# Mutating a minibinder against a lyase from Alphaproteobacteria

Target lyase, possibly a single domain: MSDRYEPTSDFLKLVRAEQAPLSGAEEAEENLRRLIALTADADRSNRDWAVLLLSQEEVDGPDIREALLRAASDEDEVVRAEAVLGLAGREPAIALPFVRQALAGQGVTPPMLEAAALCADPSLIEDLRVWAEPSDNPYIDKLAAEALRACEATTSPAG

Starting minibinder: RKMKIKFYGWGNEKLEFNSIEELIAKYKEDNGIDDFEEASEDFFEWLEEDAEEDGEVRFLVQLED

Modelled complex:
């Protein structure tokens, strides 16, 4: 088929292959520390993969949230989106300001729209209506509409 | 309305397209699909299944002004 996008770091390749455990094993604490360090790596590809892999993990903690918060302000728009999604999955209130800023801009990524759905906050409705307008990209239209529905369902404060 | 695409889904190269149609056309060519409508349906199905499940497809869309 086609080549897959892969990390340049050999360690990240092991984490992706589930050959560097991040919990449960003796080496897990060190592996987790290495993964967190790579979220700040100079190489964009390594930051991108490290943030993605960290965001997907069930492990949570102050060090993990701190790394995701830093990455939410990364210079790369994809790294930011993956970090914000990881924050939204852990505590939506932390992710909300980042989602609001992104939706008010000119571009989005699918993880940012997914984060918007997880936040489900009425403050996102106006911008999501713009993104949900029919376009030549039905995948983005669908994700924006799903996020909009989630936010509209929460317009009732008691709900 | 049309959206420019930055795509990270094949190799370590960022690919840029002026529209989703251009991205689908590349997908069509790479997969040897003769019919554009078939390629479009296959592309979006692949995107939803692989992007959501594996997290390996990344793209940014921008509204054209």
């Amino acid at each position: 088929m086609s080549d897959r996008y892969e990390p340049t770091s050999d360690f990240l390749k092991l984490v992706r292959a589930e050959q560097a455990p991040l919990s449960g094993a003796e080496e897990a604490e060190e592996n987790l520390r290495r993964l967190i360090a790579l979220t700040a790596d100079a190489d964009r590809s390594n930051r991108d993969w490290a943030v993605l892999l960290l965001s997907q993990e069930e492990v949570d903690g102050p060090d993990i949230r701190e790394a995701l918060l830093r990455a939410a302000s990364d210079e790369d728009e994809v790294v930011r989106a993956e970090a914000v999604l990881g924050l939204a999955g852990r505590e939506p209130a932390i992710a909300l300001p980042f989602v609001r800023q992104a939706l008010a801009g000119q571009g989005v990524t699918p993880p940012m729209l997914e984060a918007a759905a997880l936040c489900a906050d009425p403050s996102l409705i106006e911008d999501l209506r713009v993104w949900a307008e029919p376009s030549d990209n039905p995948y983005i239209d669908k994700l924006a509409a799903e996020a909009l529905r989630a936010c509209e369902a929460t317009t009732s404060p008691a709900g | 309305r049309k959206m420019k695409i930055k795509f990270y889904g094949w190799g370590n190269e960022k690919l840029e397209f002026n529209s989703i149609e251009e991205l689908i056309a590349k997908y069509k060519e790479d997969n040897g699909i003769d019919d554009f409508e078939e390629a479009s349906e296959d592309f979006f199905e692949w995107l939803e299944e692989d992007a959501e499940e594996d997290g390996e497809v990344r793209f940014l869309v921008q509204l054209e002004d």

All structures and outcomes here were computed, and none was confirmed by experiment.

## Y8K+I20K+F44M

The binder carrying Y8K+I20K+F44M ranked far worse than the starting design, which remained the baseline. Binder Y8 had rested against target Y5, R44 and V78, binder I20 against target D136 and N137, and binder F44 against target P138 and Y139. The candidate could not be placed reliably. Disrupted packing was a plausible cause, but no single mutation could be blamed.

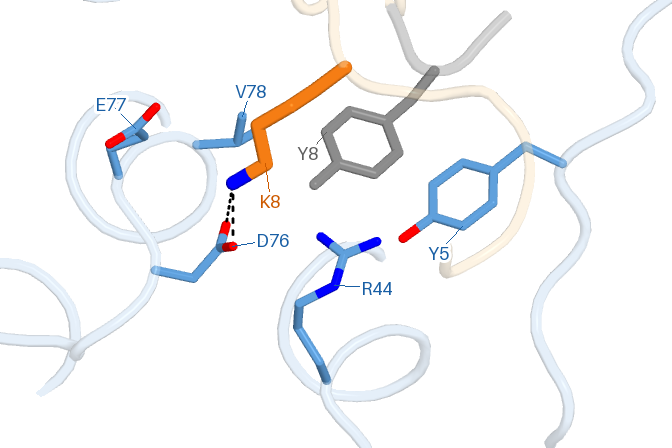
Binder Y8K near target Y5, R44 and V78, with the old side chain gray, the new one orange and target residues blue. Each close-up shows one of several predicted models, with close polar atoms joined by dashes; some don't hold up in repeat predictions, and the text doesn't count them.

## R1A+F59V+L60E

R1A+F59V+L60E was predicted to be severely damaging and was discarded. In the binder's third strand, F59 had covered target P110, Y139 and I140, while L60 lay against target E77 and G107 to T109. Binder R1 had hydrogen-bonded to target V130 and D136. No dependable complex emerged. Shrinking a hydrophobic side chain and putting an acid beside target E77 may both have contributed.

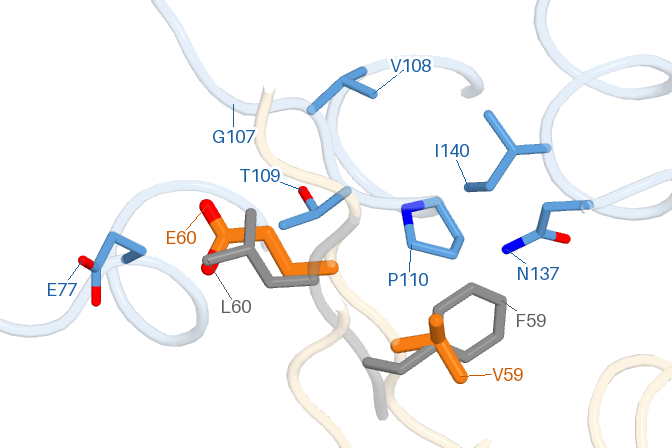
Binder L60E and F59V with target E77, T109, P110 and I140.

## R58F

R58F ranked about the same, so the baseline stood. Binder R58, in the third strand, had formed a salt bridge with target D48 and touched target Y5, L52 and V78. Phenylalanine gave up the bridge and settled against target V78 and P111. That packing, with a new salt bridge from binder K14 to target D76, may have offset the losses.

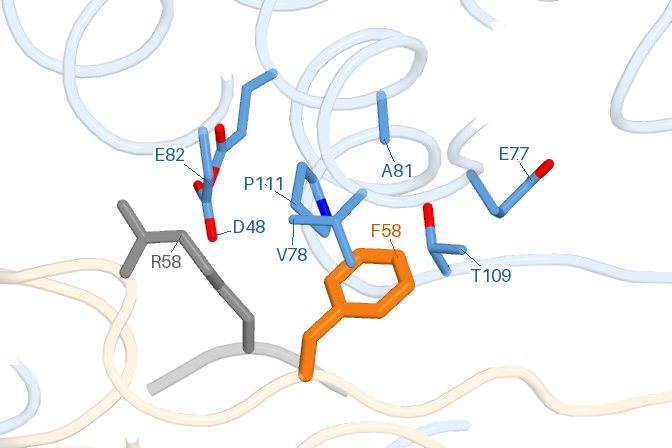
Binder R58F among target D48, V78, E82 and P111.

## Q62Y

Computed binding was essentially unchanged by Q62Y, which was not kept. The third-strand glutamine had only grazed target Q106 and G107, whereas tyrosine leaned on G107 and hydrogen-bonded to target E77. Meanwhile, binder Y8 lost its packing with target Y5, so the local gain came with a loss elsewhere.

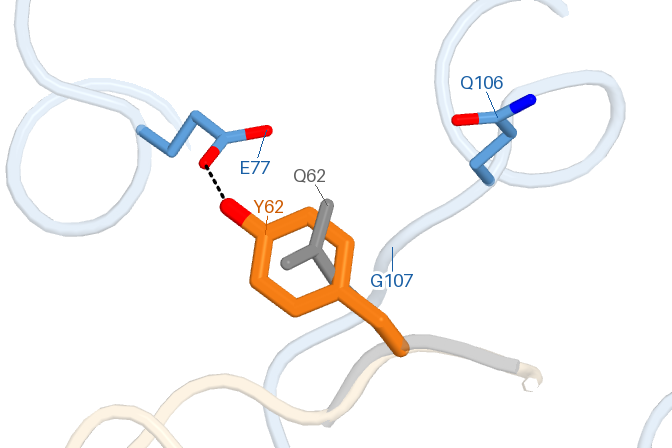
Binder Q62Y beside target E77, Q106 and G107.

## G9V

G9V was predicted to be tolerated, without displacing the baseline. This loop glycine had skimmed target D3 to Y5, and valine added packing against Y5. However, binder W10 and G11 lost their hydrogen bonds to target S2 and D3, suggesting that the branched side chain was accommodated at its neighbours' expense.

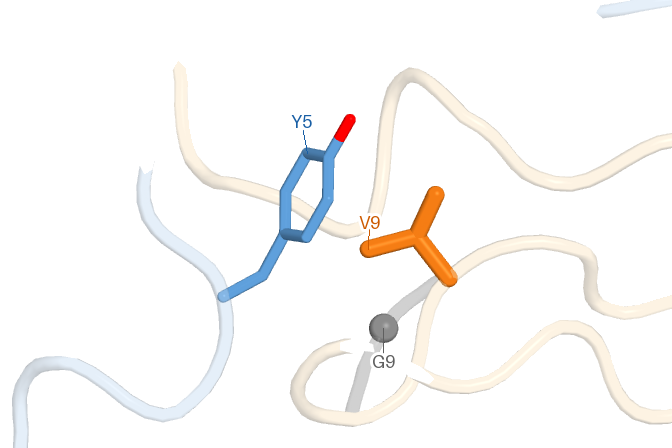
Binder G9V near target Y5, with the old binder superimposed on the new pose.

## E21D

E21D ranked better and became the baseline. The mutation shortened an acidic side chain in the binder's first helix, but neither version made lasting contact with the target. Elsewhere, binder R58 lost its packing against target L52. The contacts did not explain the gain.

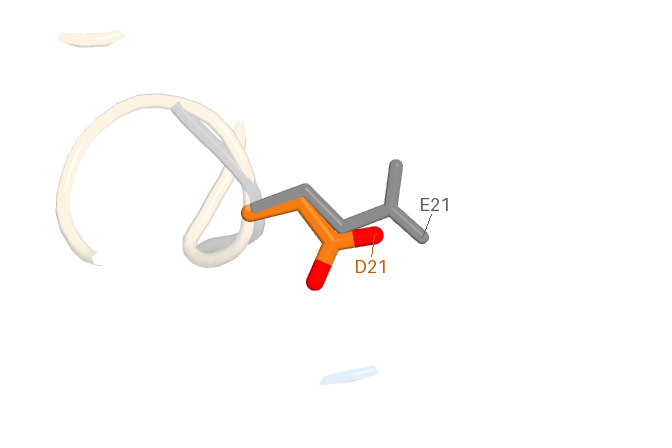
Binder E21D, with no target residue near enough to be drawn.

## G11S+F44I+L47F

The modelled interaction got much weaker with G11S+F44I+L47F, and the candidate was dropped. Serine lost the backbone hydrogen bond that binder G11 had made from its loop to target D3. In the second helix, isoleucine lost the packing of F44 against target P138 and Y139, although position 47 still met Y139. Glycine's flexibility and phenylalanine's broad ring may each have mattered, but their effects were not separated.

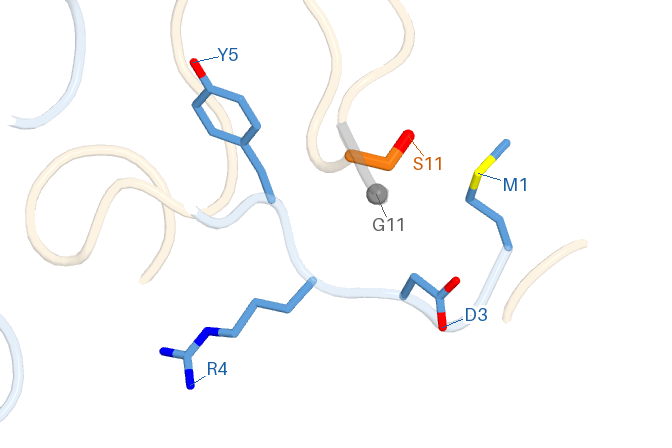
Binder G11S alongside target M1, D3, R4 and Y5.

## D30E

D30E was predicted to be advantageous and was carried forward. In the first helix, aspartate had brushed target M1, and the longer glutamate brushed target S2 instead. The backbone of binder D54 gained a hydrogen bond to target R16, while some packing against target S135 and N137 disappeared. These mixed changes offered no clear explanation.

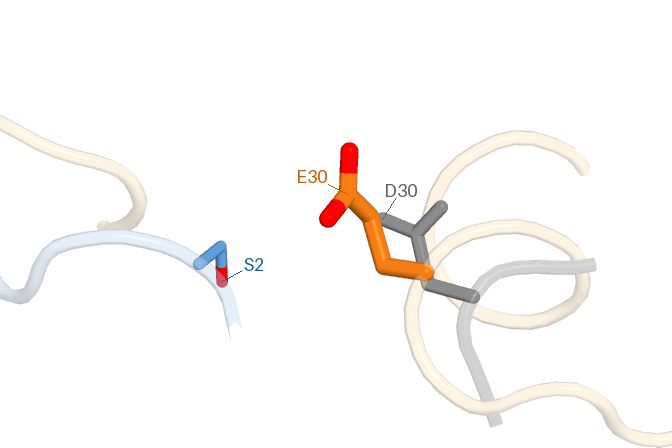
Binder D30E next to target S2.

## N12D

Computed binding went down sharply with N12D, so asparagine stayed. This binder loop residue had lain against target Y5, which aspartate hardly reached. Because the two side chains are similar in size, the likelier cause was the added negative charge or the loss of the amide's ability to donate hydrogen bonds.

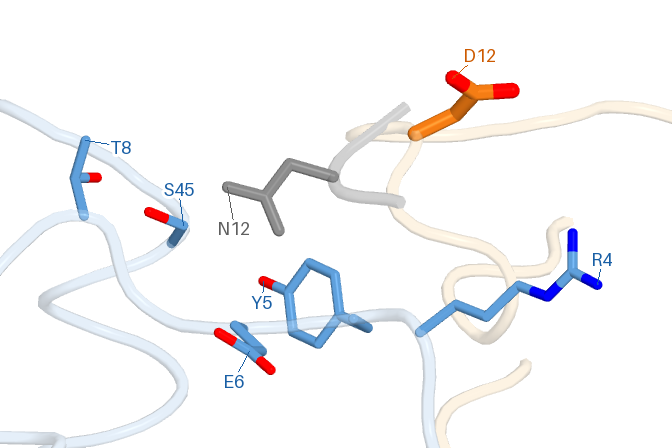
Binder N12D with target Y5, E6, T8 and S45.

## R1Y

R1Y ranked worse and was set aside. In this baseline, the binder's N-terminal arginine made only glancing contact with target V130, S135 and D136. Tyrosine packed against target V130 and E133 and hydrogen-bonded to the latter, so the contacts did not account for the decline. Removing a positive charge near acidic target residues was one possible cost.

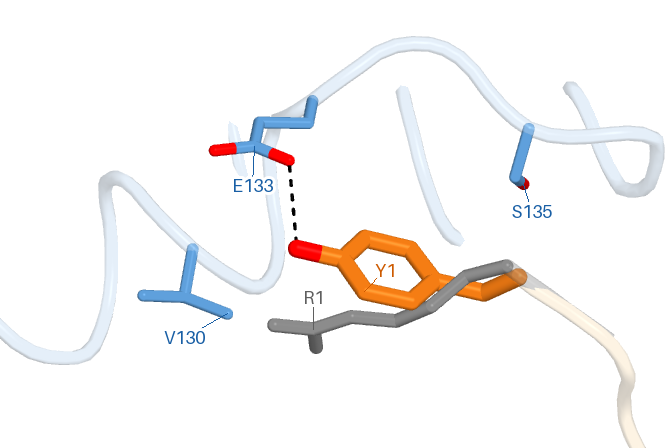
Binder R1Y near target V130, E133 and S135.

## M3L+G9A+D54A

The M3L+G9A+D54A candidate was predicted to bind far worse and was rejected. In the first strand, leucine exchanged methionine's contact with target W131 for packing against target S135 and a backbone hydrogen bond to target D136. Binder A9, like glycine, scarcely met the target. D54A removed a salt bridge from the second helix to target R4, and binder Y8 lost contacts with target Y5 and R44. A loosened hold on the target's N-terminal segment may have been responsible.

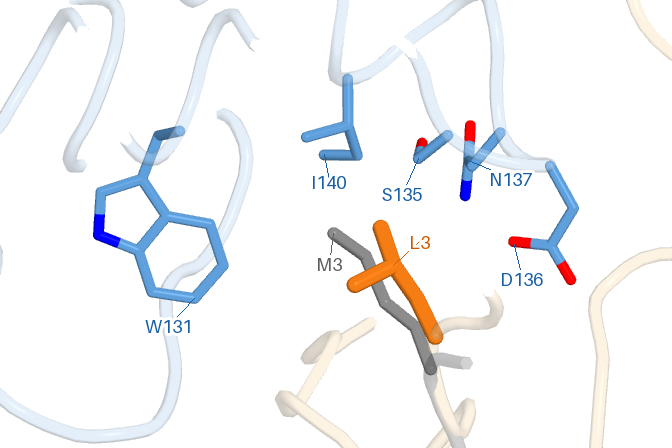
Binder M3L among target W131, S135, D136 and I140.

## M3L+E52I+L63P

The modelled interaction got stronger with M3L+E52I+L63P, and all three mutations entered the baseline. Binder L3 left target W131 for S135 and I140, and its backbone bonded to target D136. In the second helix, where E52 had lacked a stable partner, isoleucine reached target P110 and Y139. At the end of the third strand, proline kept contact with target W131 but, having no amide hydrogen, lost the backbone bond to target Q106.

Wider coverage of the target's hydrophobic surface plausibly helped. M3L had now appeared in candidates with opposite outcomes, so its own contribution remained unknown.

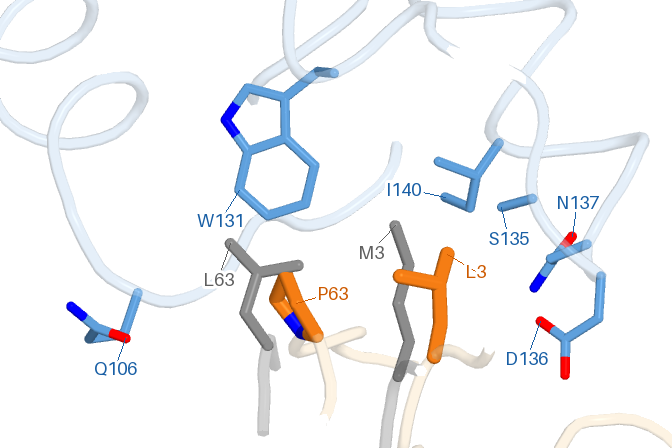
Binder M3L and L63P with target Q106, W131, S135, D136 and I140.

## L3R+E30I+D54W

L3R+E30I+D54W was predicted to be damaging and was not adopted. Arginine reached target W131 and formed a salt bridge with target D141, but surrendered leucine's contacts with S135, D136 and I140. Binder E30 had by now been hydrogen-bonding to target S2, which isoleucine's side chain could not do. Binder W54 only skirted target W49 and lost the backbone bond to target R16. Any of these losses could have outweighed the new bridge.

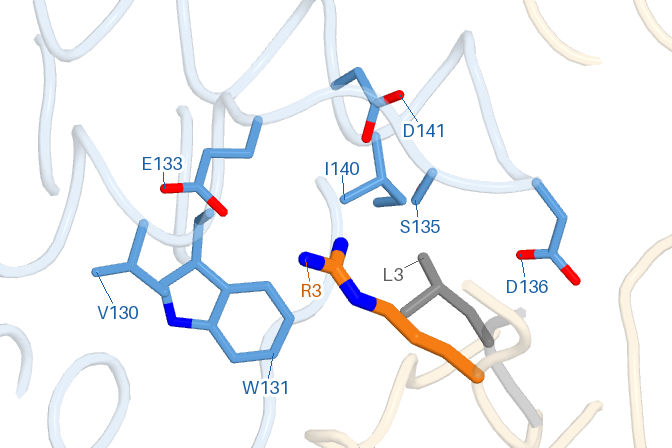
Binder L3R beside target W131, S135, I140 and D141.

## N31E

N31E left computed binding about level, and the baseline was retained. The first-helix asparagine had no regular target partner, while glutamate formed a salt bridge with target R4. Binder E56 lost its own bridge to that arginine, so one acid appeared simply to replace another.

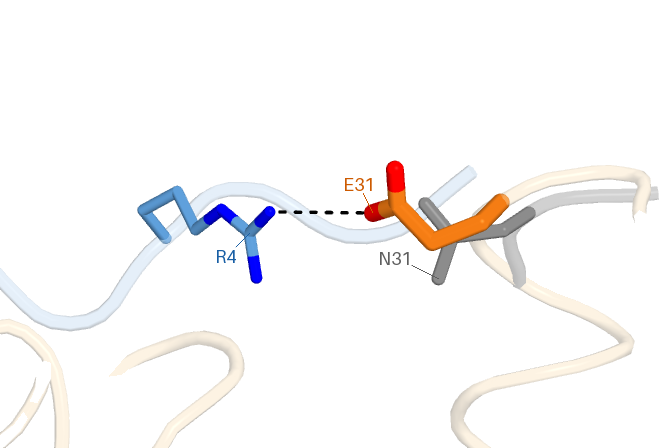
Binder N31E and target R4.

## L3V+W46V+L47V

L3V+W46V+L47V ranked far worse and went no further. Binder L3 had fitted against target S135 and I140. In the second helix, binder L47 had met target Y139, and W46 had lightly touched target R4. The candidate's placement was too uncertain to interpret. The smaller valines may have left gaps or destabilized the helix, since side chains branched close to the backbone suit helices poorly.

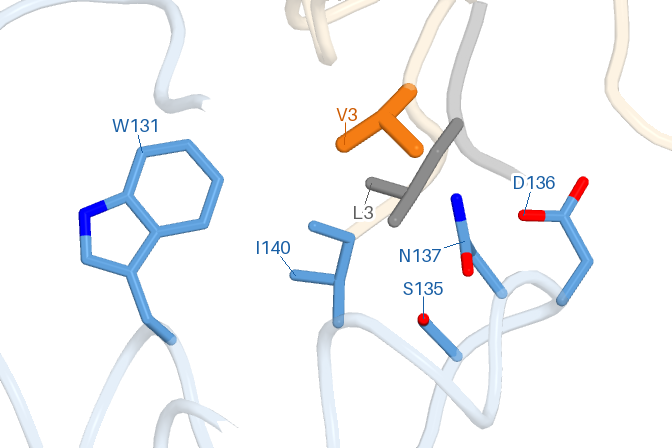
Binder L3V near target S135, D136 and I140.

## E53S+F59M+Q62T

Computed binding went up with E53S+F59M+Q62T, which became the baseline. In the second helix, binder S53 made a backbone hydrogen bond to target Q56, which glutamate had merely approached. Methionine preserved phenylalanine's contacts with target P110, Y139 and I140, suggesting that a flexible hydrophobic chain could serve in place of a ring. Binder T62 touched target Q106 more lightly than glutamine had. The gain could not be assigned to any one mutation.

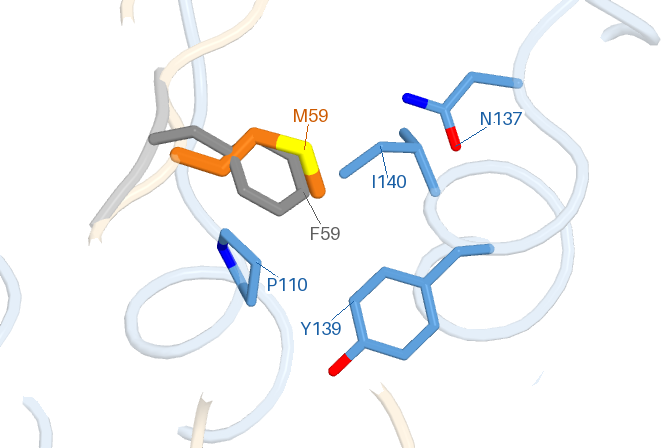
Binder F59M against target P110, Y139 and I140.

## N12Q+E48N+D54L

N12Q+E48N+D54L was predicted to be tolerated, but brought no clear benefit and was not kept. Binder Q12 retained target Y5, reached target T8, and hydrogen-bonded to target S45 and the E6 backbone. In the second helix, E48N turned a salt bridge with target K142 into a hydrogen bond, while position 54 stayed peripheral. Gains and losses may have cancelled. Alongside N12D, the result suggested that a neutral amide suited position 12.

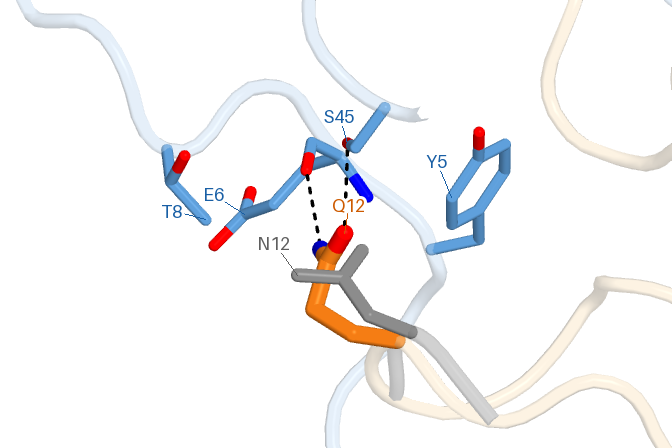
Binder N12Q among target Y5, E6, T8 and S45.

## L3R

With L3R alone, the binder was predicted to bind worse, so leucine remained. Arginine added hydrogen bonds to target S135 and the W131 backbone but abandoned target I140. Binder M59 and V61 also lost packing against target P110 and V108, respectively. The new polar contacts apparently could not repay the lost hydrophobic fit.

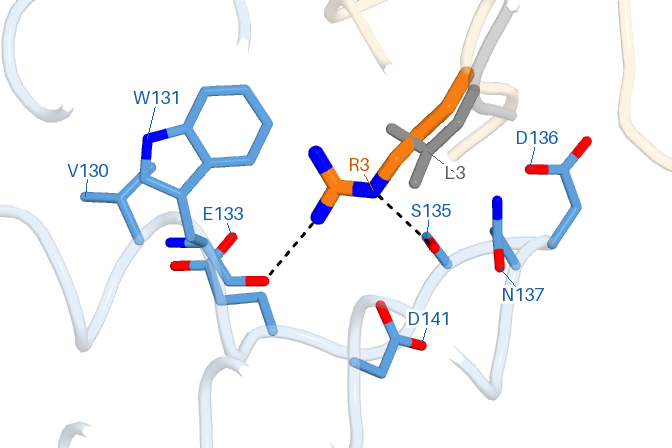
Binder L3R with target W131, S135 and D136.

## V61W

The modelled interaction got weaker with V61W, and the baseline held. Tryptophan kept the third-strand valine's backbone bond to target V108 and its packing against V108 and I140, and spread onto target P110 and Y139. Binder M59, however, lost target Y139 and I140. The large ring seemed to compete for surface that its neighbour already covered.

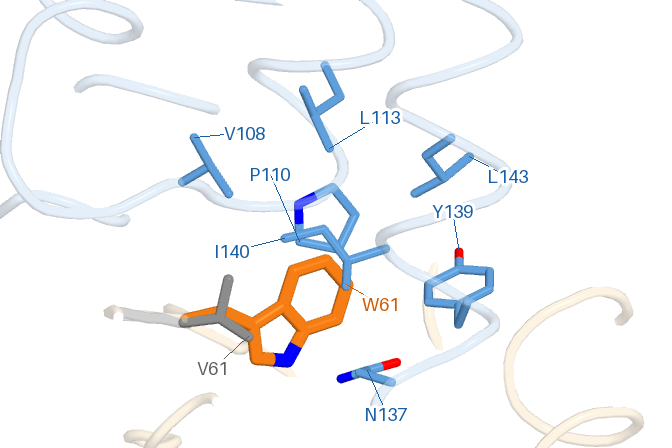
Binder V61W among target V108, P110, Y139 and I140.

## The final design and what the target favors

The best design combined M3L+E21D+D30E+E52I+E53S+F59M+Q62T+L63P. It ranked far better than the start, and its interface was predicted with confidence.

Final sequence: RKLKIKFYGWGNEKLEFNSIDELIAKYKEENGIDDFEEASEDFFEWLEEDAISDGEVRMLVTPED

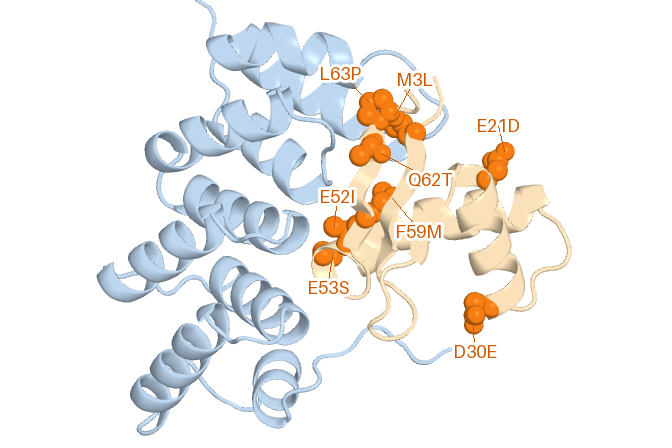
The final complex, with the target pale blue, the binder pale orange and side chains that differ from the start as orange spheres.

The predictions favored hydrophobic coverage of target P110, P138, Y139 and I140, supplied by binder L3, F44, L47, I52, M59 and V61. Single mutations supported leucine over arginine at position 3 and valine over tryptophan at 61, while the evidence at 44, 47, 52 and 59 came from combinations. Around this patch, the backbones of binder L3 and V61 bonded to target D136 and V108, and binder E48 paired with target K142.

Along the target's N-terminal segment, the favored designs kept binder Y8, glycines at 9 and 11, and a neutral amide at 12. Aspartate at 21 and glutamate at 30 each ranked better, for unclear reasons, and position 58 accepted arginine or phenylalanine.

The predictions argued against aspartate at binder position 12, tyrosine at 1, and combinations that shrank or charged the hydrophobic contact residues. They also gave little reason to add a contact that displaced an existing one.